The target is a Knr4/Smi1-like domain-containing protein from Actinomycetes.

Target sequence: MSRVCVMTDTGGDVDRPVAEAWARIEAGLGRVLPASLRQLNARATVQEIDAVEAALALRLPQDFRASLRIHNGTDPGPALPPPEPSPVPLTCLCDTSGIIEATRMWRDNHHPEPDWDDPRAWAYAVDTKTLSLNGPVRPIIGSPGALVVGDMNGDVQWLLDFDPAPGGTPGQVVRVDVECTSWDVLAPSWTQLLIRYAEELELYAADPGNSTLRIGGLGPDCEWGGTPADSWGTRPAWLRDVRPRSPDPT

Starting minibinder: MEELFDKFKKHLRRLKYAIEGDVSLEEKEEVLKDAQEFVEEAVKKLEESIGKDDSEEGKKDLYRVATRISRAQNFIEDLEKVIEKEREERER

The predicted pose of the binder on its target:
């Protein structure tokens, strides 16, 4: 079986793109959001990363492990300068203990409604504008196949999604807006998310009008690229042909 | 405190739907006005609460409120742009 070994032996090849993306992000943050640059934590230890896997019974993708070995999330707090006189939002990348805590809270909010496991109910919710789906993601709050890696006080969360909808990639990055009930696949992998974020910082530094970053609301993590969300009432491709079914009244 | 968070949820959903959905200009303007008044009240409540509860839970609540204010302000800015564009199109 000659072809299988290539995928398991690519760890060094995974590390370099992640490190390059972080170097670009750090340079971009230095120009655009220097307070956020100062909030990046030092590396996680291998033991801290292994503890995440043990605590949550999930395996981390190698690129996300490599990323934690560079920056173990951000230090949340009031250090970010406000864009207006009002208080400013925090950067929202979780460190290893934050990943465990936020993912446990995510799982604790799982209420297995029969209709939410049914693509026909999801189609109905999209058609009636009570749910927005962008990309191949199953909209299941608290699903055990998700890892919370970013969190804005429980309102907006970034997930690694290990149980995607058809056409998705296990380990894809999903932003969930719990308040507005919108789900967006941001990237097919953590590496691609970091590259996208680096590009958005570079665009902003050159001309804010060309970037999806919104200075004044966020550090590096939670609202960019998705505010406002996709048009409501438009189904993603993987849900296009599903016959909608109204949820049972109870 | 939970009453305040429920109101944020209501206004954020109304704002997002008004920005993205098929609602009249008049409804967009109503949503904007209601949200602006609410955010003004929420900012005042946040300012009154600073320093009152220095516990971990109190600080967490302040950050939750501040984050929601920032989101609402961003949505308000977006809705203002949508309304301005529609007004210009009507006047042509």
């Amino acid at each position: 079986m000659s072809r299988v070994c290539v995928m398991t032996d690519t760890g060094g090849d995974v590390d370099r793109p992640v490190a390059e993306a972080w170097a670009r992000i750090e340079a971009g943050l230095g120009r655009v959001l220097p307070a956020s640059l100062r909030q990046l934590n030092a590396r996680a230890t291998v033991q801290e990363i292994d503890a995440v896997e043990a605590a949550l019974a999930l395996r981390l993708p190698q690129d996300f492990r490599a990323s934690l070995r560079i920056h173990n999330g951000t230090d949340p707090g009031p250090a970010l300068p406000p864009p207006e006189p009002s208080p400013v939002p925090l950067t929202c990348l979780c460190d290893t203990s934050g990943i465990i805590e936020a993912t446990r809270m995510w799982r604790d909010n799982h209420h297995p409604e029969p209709d939410w496991d049914d693509p026909r109910a999801w189609a109905y919710a999209v058609d009636t504008k009570t749910l927005s789906l962008n990309g191949p993601v199953r909209p299941i709050i608290g699903s055990p196949g998700a890892l919370v890696v970013g969190d804005m006080n429980g309102d907006v969360q970034w997930l690694l999604d290990f149980d995607p909808a058809p056409g998705g990639t296990p380990g894809q990055v999903v932003r969930v807006d719990v308040e507005c009930t919108s789900w967006d696949v941001l990237a097919p992998s953590w590496t691609q998310l970091l590259i996208r974020y680096a590009e958005e910082l570079e665009l902003y530094a050159a001309d804010p009008g060309n970037s999806t970053l919104r200075i004044g609301g966020l550090g590096p993590d939670c609202e960019w690229g998705g505010t406002p969300a996709d048009s409501w009432g438009t189904r993603p491709a993987w849900l296009r042909d599903v016959r909608p079914r109204s949820p049972d009244p109870t | 405190m939970e009453e305040l968070f429920d109101k944020f949820k209501k206004h954020l959903r109304r704002l997002k739907y008004a920005i993205e959905g098929d609602v009249s200009l008049e409804e967009k303007e109503e949503v904007l006005k209601d949200a602006q008044e609410f955010v003004e009240e929420a900012v005042k409540k946040l300012e009154e609460s600073i320093g009152k509860d220095d516990s971990e839970e109190g600080k967490k609540d302040l950050y939750r409120v501040a984050t929601r204010i920032s989101r609402a302000q961003n949505f308000i800015e977006d809705l203002e742009k949508v309304i301005e564009k529609e007004r210009e199109e009507r006047e042509r």

Nothing here is measured: all structures and binding effects are computational predictions.

What happens when the binder changes from L to N at position 12, in helix 1? Computed binding goes up. The leucine only grazes target C180, whereas the asparagine rests against target E179 and hydrogen-bonds to it. Binder R71 also gains a salt bridge to E179, while binder T67 loses contact with target M152. A hydrogen-bond donor probably suits this acidic spot better than a hydrocarbon does. This design becomes the parent for further changes.

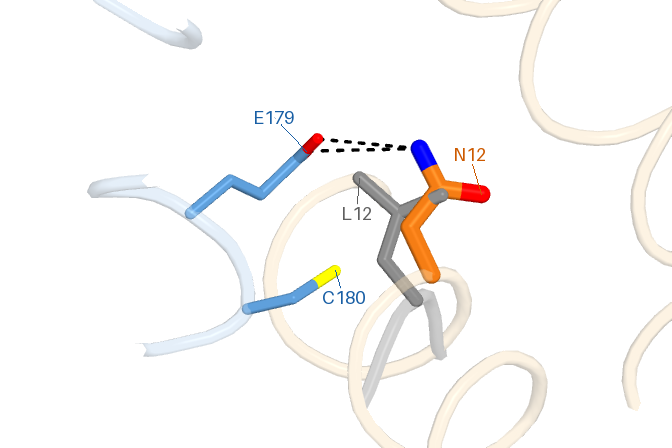
L to N at position 12 near target E179 and C180, with the old side chain gray, the new one orange and target residues blue. Only one of the repeated predictions is pictured each time, with dashes for its possible hydrogen bonds; the text goes by what most predictions agree on, which may be fewer bonds.

What about Y to M at position 63, in helix 3? Predicted binding is reduced, so the parent stays. The tyrosine lies against target L80, but the methionine only brushes target L80 and N153. The flexible replacement seems to give up that packing for little in return.

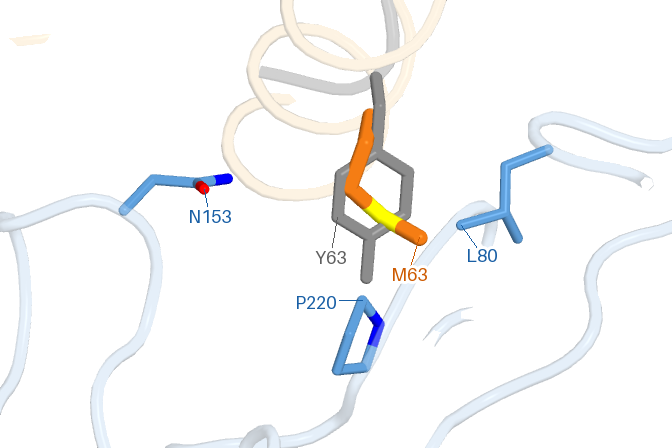
Y to M at position 63, with target L80, N153 and P220.

How does A to W at position 66, a turn further along, fare? The change is predicted to be neutral and is not kept. Alanine touches target L80, while tryptophan spreads over target P78, P81, P82, G219 and P220. Meanwhile binder Y63 shifts from target L80 to P78 and N153, and binder N74 loses a backbone hydrogen bond to target R214. The gains and losses may simply cancel.

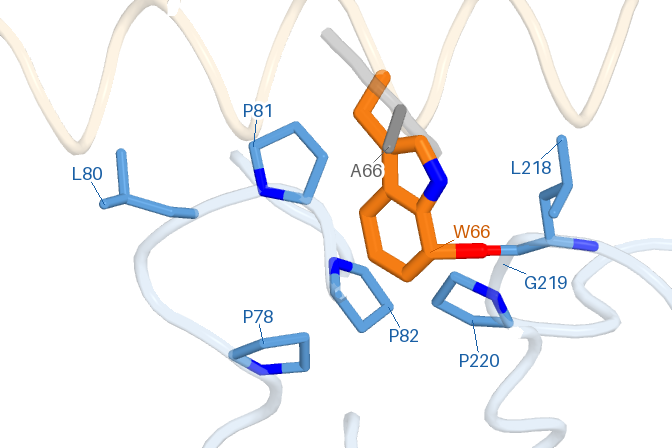
A to W at position 66, with target P78, L80, P81, P82 and P220.

And Y to E at position 63? Predicted binding is improved, and this design becomes the parent. The glutamate stays against target L80, binder T67 regains target M152, and binder R68 now leans on target E179. A ring is apparently unnecessary here. Keeping the L80 contact, which methionine mostly loses, may matter more, though that alone does not explain the gain over tyrosine.

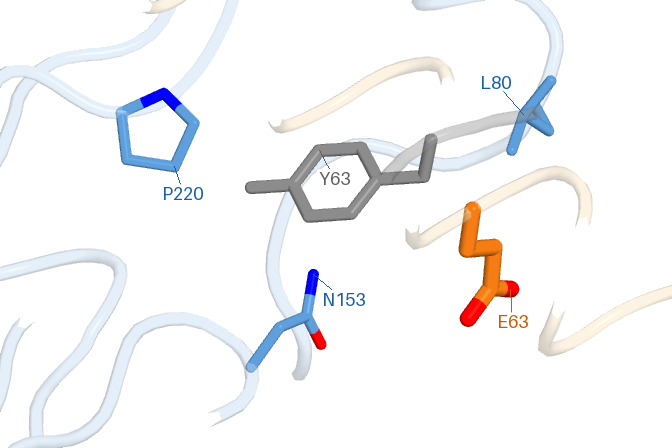
Y to E at position 63, with target L80, N153 and P220.

What comes of combining K to E at position 9, K to I at position 16, L to R at position 46 and T to N at position 67? Computed binding goes down sharply, and the parent stands. The design cannot be placed reliably on the target, so only the old contacts offer clues. In helix 1, binder K9 touches target E179, and binder K16 forms salt bridges with target D177 and E223, lies against C180 and hydrogen-bonds to S182. Binder T67 meets target M152 and N153, while binder L46, in helix 2, has no consistent partner. Removing positive charge beside an acidic patch is a plausible cause, but no single change can be blamed.

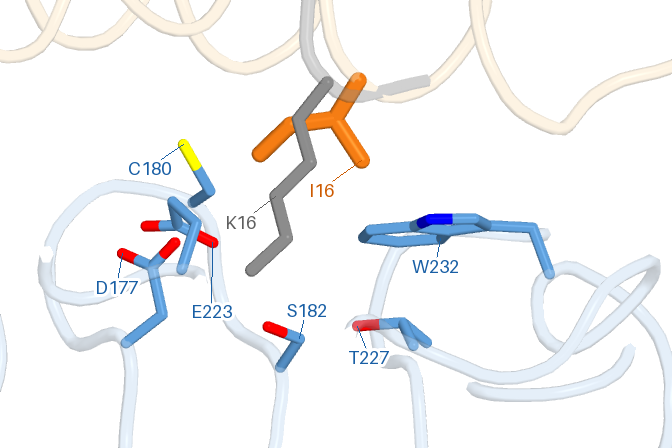
K to I at position 16, overlaid on the parent's pose, with target D177, C180, S182 and E223.

What does Y to F at position 17, in helix 1, do? It is predicted to be strongly deleterious and is dropped. Both rings sit against target K129 and W232, but only tyrosine has a hydroxyl to hydrogen-bond with K129. Losing that bond may be the cost, at least in this parent.

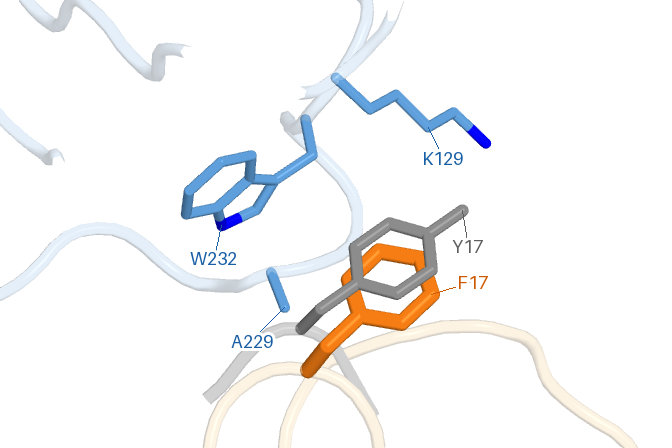
Y to F at position 17, with target K129, A229 and W232.

How about F to V at position 75, in helix 3? This is expected to hurt badly, and the parent is retained. The phenylalanine presses against target C180 and E223, whereas the valine design yields no trustworthy bound arrangement. A short, branched side chain probably cannot fill the ring's space.

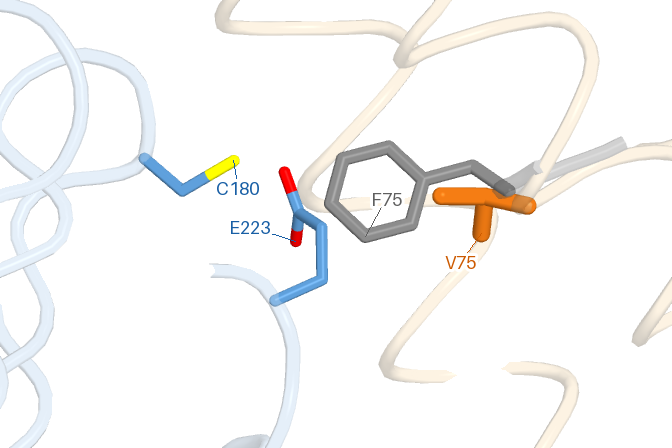
F to V at position 75, with target C180 and E223.

And F to M at position 75? Predicted binding is again greatly reduced, so F75 stays. Once more the binder finds no dependable placement. Methionine is hydrophobic and longer than valine, which suggests that the site by target C180 and E223 needs the ring's bulk or flat shape as well as its greasiness.

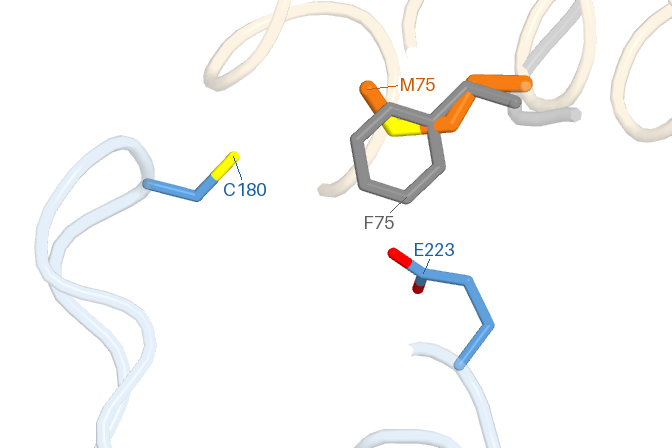
F to M at position 75, with target C180 and E223.

What follows from K to F at position 9? The change is predicted to be harmful and is left behind. Phenylalanine keeps the lysine's contact with target E179 and adds target T181, while binder T67 comes away from target M152. The extra surface may not repay the loss of a positive charge near a carboxylate.

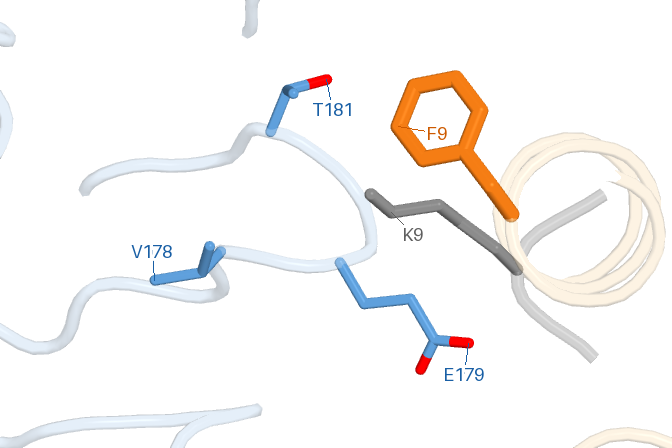
K to F at position 9, with target V178, E179 and T181.

What if one design carries Y to F at position 17, G to A at position 21, T to S at position 67 and S to N at position 70? Computed binding goes up, and all four changes pass into the parent. Binder F17 again touches target K129 and W232 without the hydrogen bond. In a binder loop, G21 grazes target W232, while A21 has no consistent contact in this model. In helix 3, binder S67 only skims target M152 and N153, giving up the threonine's packing and hydrogen bond. Binder N70 stays against target L218 but lacks the serine's hydrogen bond to its backbone.

These contacts do not explain the gain, and no one change earns the credit. Yet F17, so costly in the prediction when introduced alone, is tolerated here: a change's effect can depend on its company.

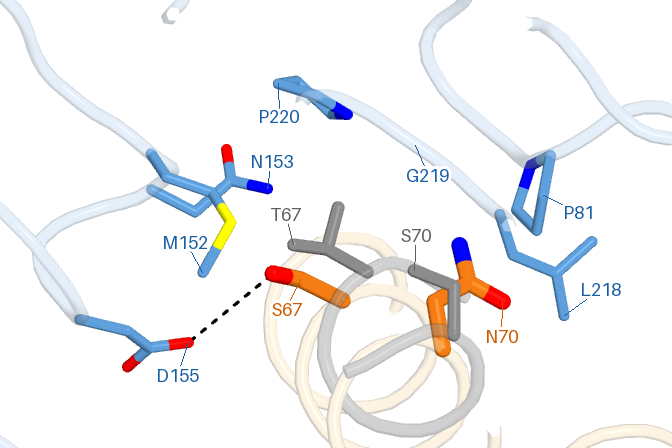
S to N at position 70 and T to S at position 67, with target M152, N153 and L218.

Where does F to N at position 8, in helix 1, lead? It is predicted to be beneficial and is carried forward. Both side chains scarcely reach target E179, and the new contact lies elsewhere, between binder A66 and target L80. A polar residue may be more comfortable at this acidic edge, but the local contacts give no clear reason.

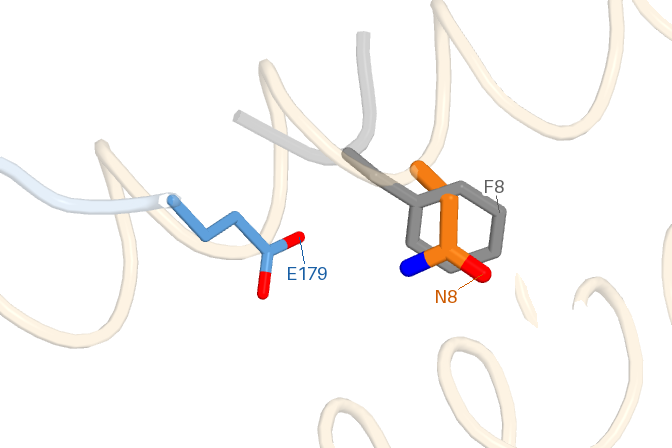
F to N at position 8, with target E179.

What is the effect of L to R at position 62, in helix 3? Predicted binding is essentially unchanged, and the parent keeps its leucine. That leucine touches target L80, whereas arginine finds no lasting partner, so this particular contact appears dispensable.

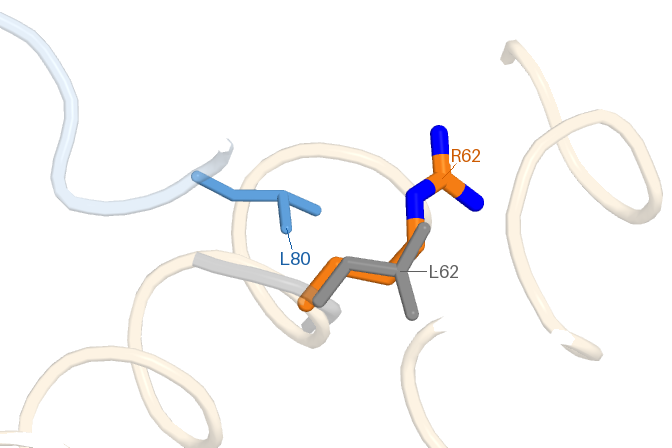
L to R at position 62, with target L80.

How does a design fare with R to K at position 13, A to Y at position 21, L to N at position 62 and D to E at position 78? Computed binding goes down steeply, and none of the changes is kept. In helix 1, binder K13 preserves the arginine's contacts with target C180 and T181, but loses its packing against target E179 and its hydrogen bond to that residue's backbone. Binder Y21 reaches target K129 as well as W232, which A21 touches in this parent. Binder N62 lets go of target L80, and binder E78 retains the aspartate's salt bridge to target R214. Binder A66, Q73 and N74 also lose their packing against target L80, L218 and R214, respectively. Both helices may be loosening, though the individual effects cannot be separated.

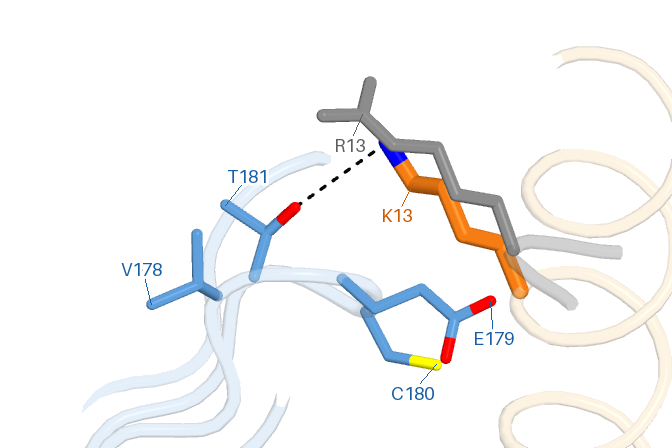
R to K at position 13, with target V178, E179, C180 and T181.

What about R to K at position 68, in helix 3? It is predicted to be harmless, but brings no clear gain and is not adopted. Lysine keeps the salt bridges to target D155 and E179 without the arginine's packing. Elsewhere, binder R64 gains contact with target N153, and binder F75 with target C180. Binder R13 loses its hydrogen bond to target T181, and binder L62 leaves target L80. Positive charge seems to be the main requirement at position 68.

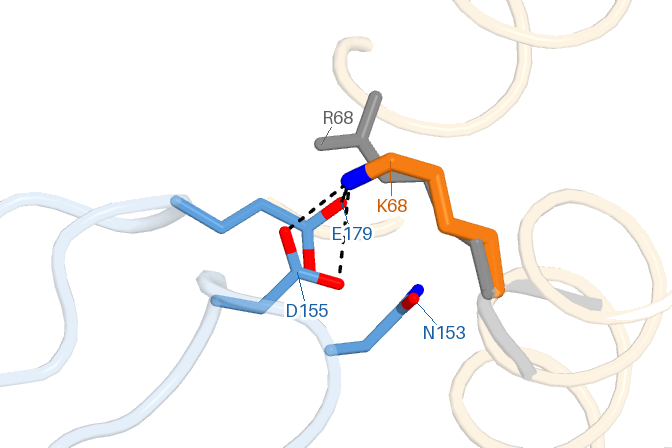
R to K at position 68, with target N153, D155 and E179.

The best design is therefore the parent carrying N8, N12, F17, A21, E63, S67 and N70. Its predicted binding is greatly improved over the start, and its interface is modelled with confidence.

Final sequence: MEELFDKNKKHNRRLKFAIEADVSLEEKEEVLKDAQEFVEEAVKKLEESIGKDDSEEGKKDLERVASRINRAQNFIEDLEKVIEKEREERER

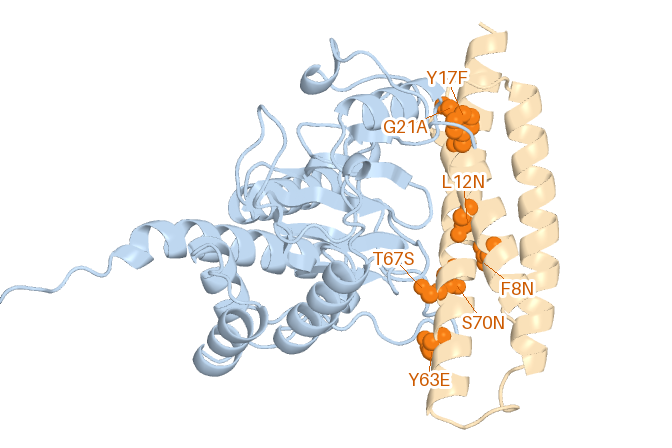
The final complex, with the target pale blue, the binder pale orange and side chains that differ from the start as orange spheres.

What, then, does this target want? The predictions favor positive charges and hydrogen-bond donors on helices 1 and 3, facing the acidic patch of target D155, D177, E179 and E223. Binder K16, R68 and R71 supply the salt bridges, with lysine also acceptable at position 68, while binder K9, N12 and R13 gather around target E179. Beside target E223, the models prefer phenylalanine at binder position 75.

Around that center, binder E63 and A66 lie against target A79 and L80, binder F17, E20 and A21 meet target W232, binder N70, Q73 and N74 cover target L218, and binder D78 pairs with target R214. The predictions argue against valine or methionine at binder position 75, methionine at 63, phenylalanine at 9, and removing the hydroxyl of binder Y17 on its own. Extra bulk at position 66 brings no predicted benefit.